Minibinder design against Methylobacter FliT

This site on the flagellar protein FliT from Methylobacter posed a problem of mixed chemistry: its helices displayed greasy side chains among amides and charges, and an 82-residue minibinder had to cover the former without stranding the latter. All structures, and every verdict on whether a change helped, hurt or preserved binding, were computed rather than measured.

Target sequence: MSAIAELLQQLDNFADLIGVAIESGDWDGLNDLLVNRQEVLLTLSTLALSDQERELAVRTMASIQSTDRQFLVIVQSQKETLQKQVASLAHDRKAVQAYQSE

Starting binder: MSKEIISKFFNLQALTQSLIMSSKLVDLLEKYQRLRKNGEDEELVKKLKKELQKMPKEGPKEIIKALKKAEKLAEKAKKEEK

The predicted pose of the binder on its target:
Amino acid sequence: MSAIAELLQQLDNFADLIGVAIESGDWDGLNDLLVNRQEVLLTLSTLALSDQERELAVRTMASIQSTDRQFLVIVQSQKETLQKQVASLAHDRKAVQAYQSE
Amino acid sequence: MSKEIISKFFNLQALTQSLIMSSKLVDLLEKYQRLRKNGEDEELVKKLKKELQKMPKEGPKEIIKALKKAEKLAEKAKKEEK
Repeated sequence: MSAIAELLQQLDNFADLIGVAIESGDWDGLNDLLVNRQEVLLTLSTLALSDQERELAVRTMASIQSTDRQFLVIVQSQKETLQKQVASLAHDRKAVQAYQSE
Repeated sequence: MSKEIISKFFNLQALTQSLIMSSKLVDLLEKYQRLRKNGEDEELVKKLKKELQKMPKEGPKEIIKALKKAEKLAEKAKKEEK
């Protein structure tokens, strides 16, 4: 397996690992995975690719774009849930304060 | 614990931004490889490669800064593609 094929396989592996981290709520693990994925992406950008290797790289990145869109939907939904919980806590505190002050 | 919920929200907000920025890096690299594959504008391809190589390996602040620069170059490539 060529060095470029190995890097592209690592990128595919990150998609699975990132999905697991999101599903389990392992946010520290997710941050580490994204940092490591960036290093692989930057390493790939420094390499001279043959036409065949470039085609494989484009396909791999298109796959990541698709899975990243799915991950963003999931993460944004979880963020919205927490945002509503935070807003609800602030709202309840205001209602209690207004009641008690009068 | 309400402090735990608030902390989880801010951590998830930061991670959402990190995921967005990492996804934009994938977009930029995909465009770089596609432009190189099609043989379009060798000078623009060299500029994109330089910006990719400048992208820091350090924390989110430097990643965000590098991605903003890369987005400007990707916009130029898109305009010149038409």

The first candidate combined F9K and L15S in the binder's first helix and was predicted to be neutral. Phe9 had lain against target Lys79, Leu82, Gln83 and Val86, whereas lysine reached only Leu82. Ser15 kept target Trp27 but lost Asn31. The thinner packing carried no evident cost, and the starting design remained the running best.

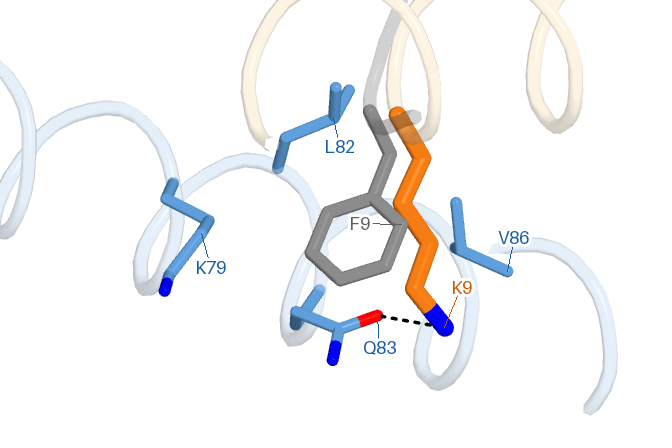
F9K beside target Lys79, Leu82, Gln83 and Val86, with the old side chain gray, the new one orange and target residues blue. These views use one predicted model apiece and draw its polar contacts as dashes; a bond that most other predictions lack is treated as absent in the text.

Pairing I20V with L52R lowered predicted affinity, and both were dropped. Binder Ile20 had only grazed target Leu72 and Gln76, and Leu52, in the second helix, Leu42 and Ser45. No reliable pose emerged, and such marginal contacts did not explain the loss.

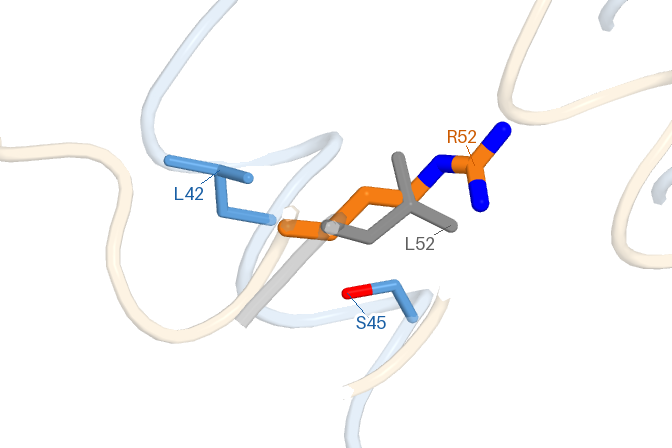
L52R near target Leu42 and Ser45.

A candidate carrying L29I and R34V underperformed in silico and could not be placed with confidence. Binder Leu29 had rested on target Leu41, Ser45 and Met61, while Arg34 brushed Val58. Both replacements were beta-branched, which may have strained the first helix.

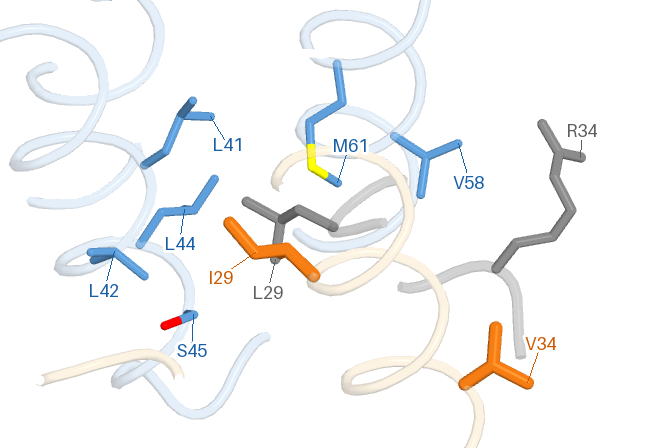
L29I and R34V with target Leu41, Ser45, Val58 and Met61.

Together, L12M and M55V were predicted to be beneficial and gave a new running best. Met12 kept leucine's contacts with target Trp27, Lys79 and Leu82 while giving up Val75 and Gln78. In the binder's loop, Val55 settled on target Leu42, where methionine had found no steady partner. That added hydrophobic contact was a plausible, though unisolated, source of the gain.

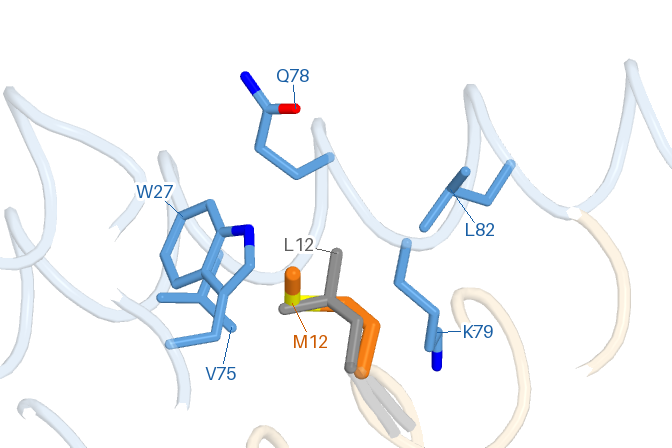
L12M among target Trp27, Val75, Gln78, Lys79 and Leu82.

Predicted affinity was lower with E30M and R36Q, so neither was kept. Binder Met30 stayed on target Met61 but exchanged Gln65 for Ala62, and Gln36, like the arginine before it, only skimmed target Arg54. Binder Ser23 also left target Asp68, suggesting a disturbance further along the helix.

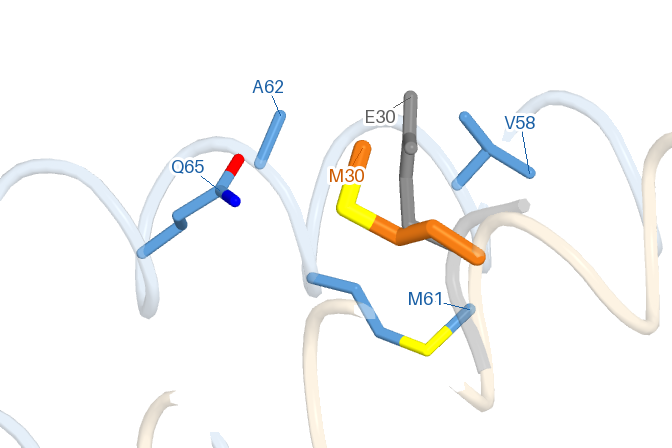
E30M facing target Val58, Met61, Ala62 and Gln65.

The combination of I5F and L15F was neutral in silico and was not adopted. Binder position 5 moved from target Gln85 and Leu89 to Leu82 and Val86. Phe15 retained target Trp27 and Leu30 and added Ile22, Leu34 and Val75, but left Asn31. Broader hydrophobic coverage brought no net benefit.

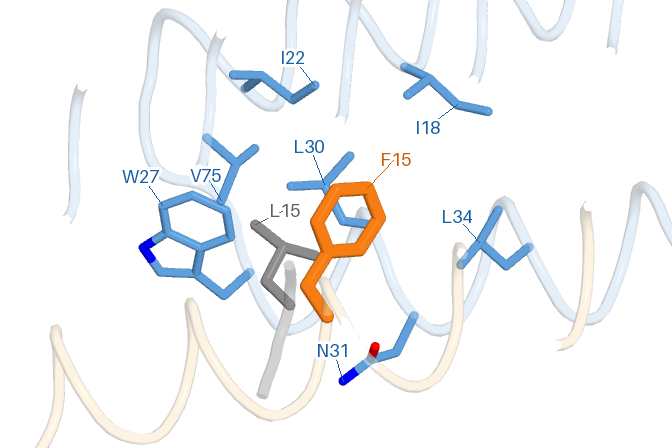
L15F with target Ile22, Trp27, Leu30, Asn31, Leu34 and Val75.

E30H and the loop change P56E left predicted affinity about level, and the running best stood. The binder sat differently, however: position 30 went from target Met61 and Gln65 to Leu82, and position 56 from the edge of Gln38 to that of Gln83. The tie therefore said little about the original site.

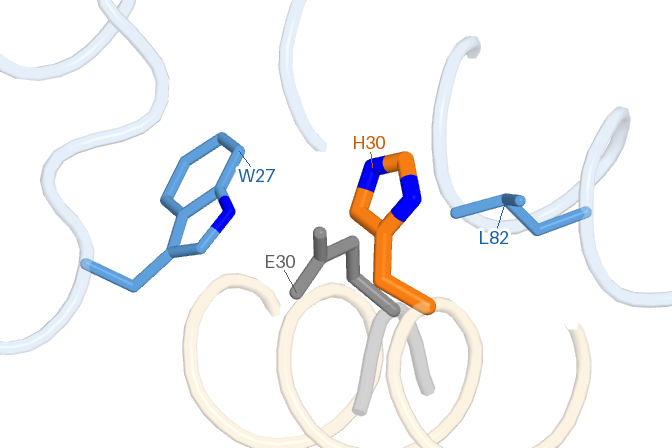
E30H in an overlay with target Trp27 and Leu82.

M12Q with S23I was predicted to be deleterious and was discarded. Binder Gln12 kept methionine's partners and added hydrogen bonds to target Gln78 and the Val75 backbone. Ile23 added target Leu72 but set a nonpolar group against Asp68, previously met by serine. The new bonds may not have repaid the cost of shielding polar groups from water.

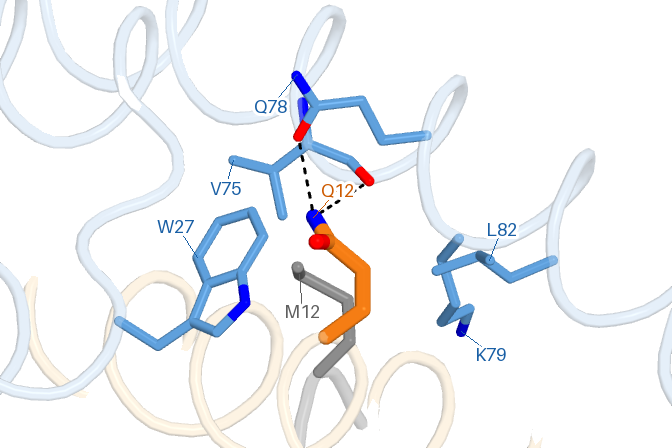
M12Q with target Trp27, Val75, Gln78, Lys79 and Leu82.

The candidate with Q13L and V55F outperformed the running best in silico and replaced it. Binder Leu13 grazed target Lys79 just as glutamine had, and Phe55 touched Gln38 and Leu42 only lightly, where valine had pressed on Leu42. The gain may have been indirect, since binder Ser23 now hydrogen-bonded to target Asp68, Arg36 met Arg54, and Pro60 met Gln38.

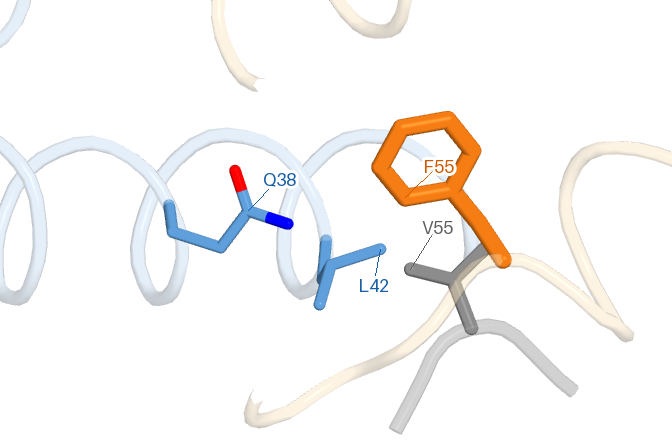
V55F beside target Gln38 and Leu42.

E30D and K57Q made little predicted difference and were not carried forward. Binder Asp30 kept glutamate's contacts with target Met61 and Gln65 and added a hydrogen bond to the latter. In the loop, Gln57 lay on target Leu42 as lysine had, so both changes were locally conservative.

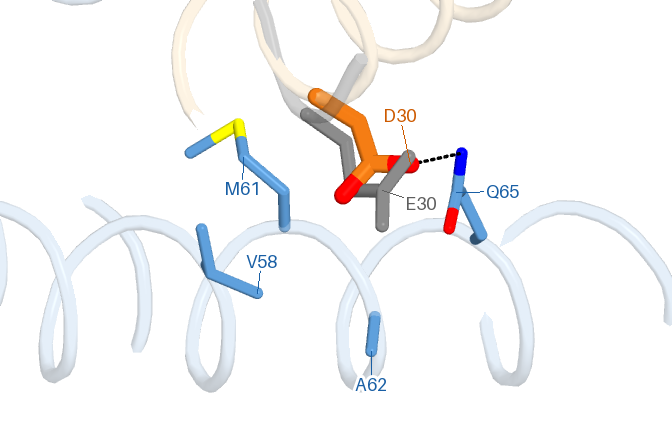
E30D facing target Val58, Met61, Ala62 and Gln65.

Predicted affinity fell sharply with V26K and K37R, which yielded no dependable pose. Binder Val26 had nestled among target Leu41, Met61 and Ile64, and Lys37 had lain against Arg54. A charge in that hydrophobic patch was the likelier culprit, as K37R preserved the existing charge.

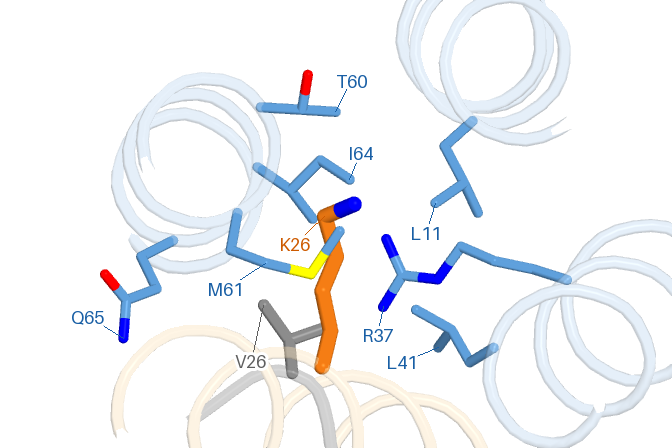
V26K in an overlay with target Leu41, Met61 and Ile64.

K8F plus S18D was predicted to be strongly deleterious, and the binder shifted. Position 8 left target Leu82 for Val58, Met61, Ala62 and Gln65, while position 18 moved from the fringe of Leu34 to Leu72. Aspartate may have been unwelcome beside a leucine, or the new ring may have drawn the helix elsewhere.

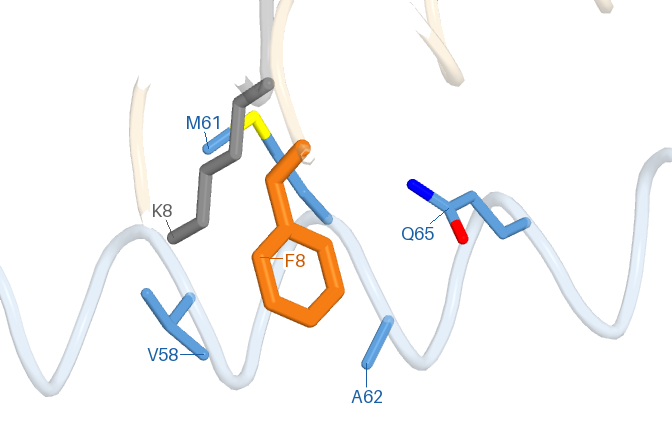
K8F in an overlay with target Val58, Met61, Ala62 and Gln65.

With K8G and L15S, predicted affinity was higher, and this became the running best. Binder Gly8 barely reached target Trp27 and Leu82, the latter formerly covered by lysine. Ser15 kept target Leu30 and turned leucine's packing on Trp27 and Asn31 into hydrogen bonds with the Trp27 backbone and Asn31. Since L15S had been neutral alongside F9K, its value may have depended on its neighbors.

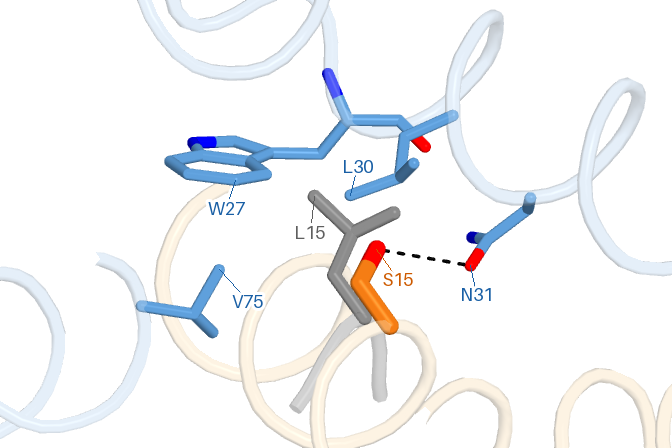
L15S with target Trp27, Leu30, Asn31 and Val75.

The pair M12E and E81L underperformed badly in silico and gave no trustworthy pose. Binder Met12 had contacted target Trp27, Gln78 and Lys79, while Glu81, in the third helix, had no stable target partner. As with glutamine earlier, the result suggested that position 12 preferred a nonpolar side chain, even near a lysine.

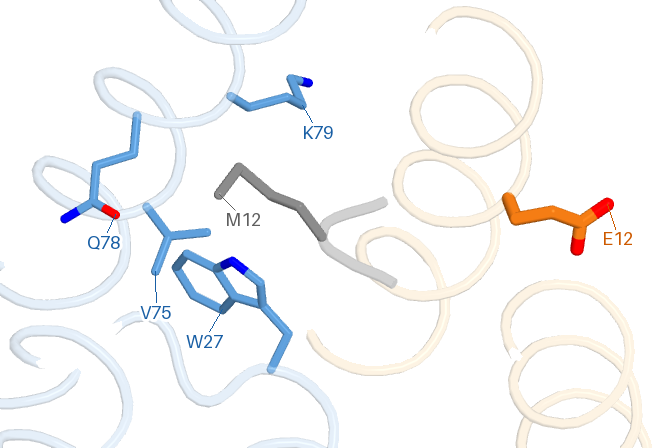
M12E in an overlay with target Trp27, Val75, Gln78 and Lys79.

Combining I20V with R36M made predicted affinity much lower and altered the pose. Binder position 20 moved from the edge of target Leu72 to Leu34, and position 36 from Arg54 to Leu89 and Ala90. Removing the apparent repulsion between two arginines had again failed to help, although I20V had also featured in an earlier loss.

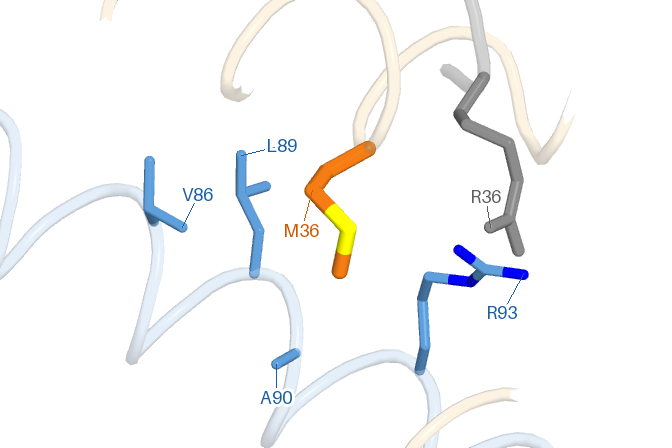
R36M in an overlay with target Val86, Leu89, Ala90 and Arg93.

For N11R with R34M, the prediction was markedly deleterious. Binder Arg11 kept target Trp27 and added Asp28, Met34 stayed on target Val58, and binder Phe55 lost target Leu42. These modest differences did not account for so large a drop.

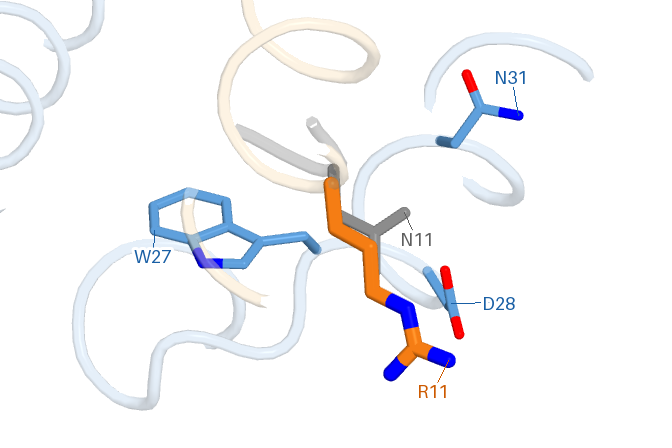
N11R beside target Trp27, Asp28 and Asn31.

L19I and L25F together fell far below the running best in silico. Binder Ile19 retained target Leu34 and Leu72 but lost Phe71. Phe25 added target Ser45 to Leu41 and Leu42, while binder Leu29 and Phe55 lost those respective leucines. The ring may have crowded its neighbors, and isoleucine may have fitted less well.

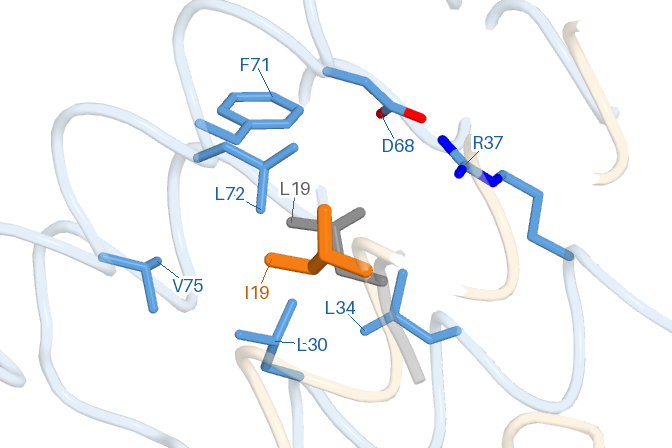
L19I among target Leu34, Phe71 and Leu72.

The best design overall carried K8G, L12M, Q13L, L15S and M55F, the last by way of valine. Its predicted affinity was far higher than that of the start, and its interface was modelled with confidence.

Final binder: MSKEIISGFFNMLASTQSLIMSSKLVDLLEKYQRLRKNGEDEELVKKLKKELQKFPKEGPKEIIKALKKAEKLAEKAKKEEK

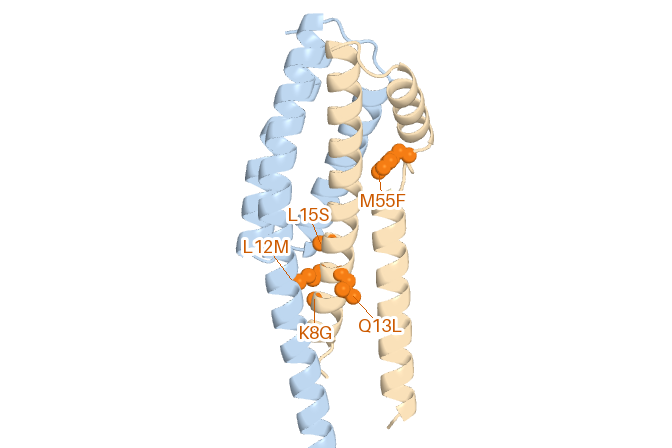
The final complex, with the target pale blue, the binder pale orange and side chains differing from the start as orange spheres.

The predictions favored one long binder helix with fitted nonpolar side chains: Met12 against target Trp27 and Lys79, Leu19 against Leu34, Phe71 and Leu72, and Leu25, Val26 and Leu29 across Leu41, Leu42, Met61 and Ile64. Polar partners ran alongside, with binder Ser15 bonding to target Asn31, Ser22 to Arg37, Ser23 to Asp68 and Asp27 to Gln65. Loop Phe55 lay by target Leu42, and third-helix Lys61 and Lys68 formed salt bridges with target Glu39 and Asp28.

Because changes came in pairs, the cautions remained inferences. The predictions disfavored polar or charged residues at binder positions 12 and 26, aspartate at 18, isoleucine at 19 or 29, extra bulk at 25, and replacing Ile20, Arg34 or Arg36. They favored preserving the snug hydrophobic stripe and its small polar neighbors over simply adding contacts.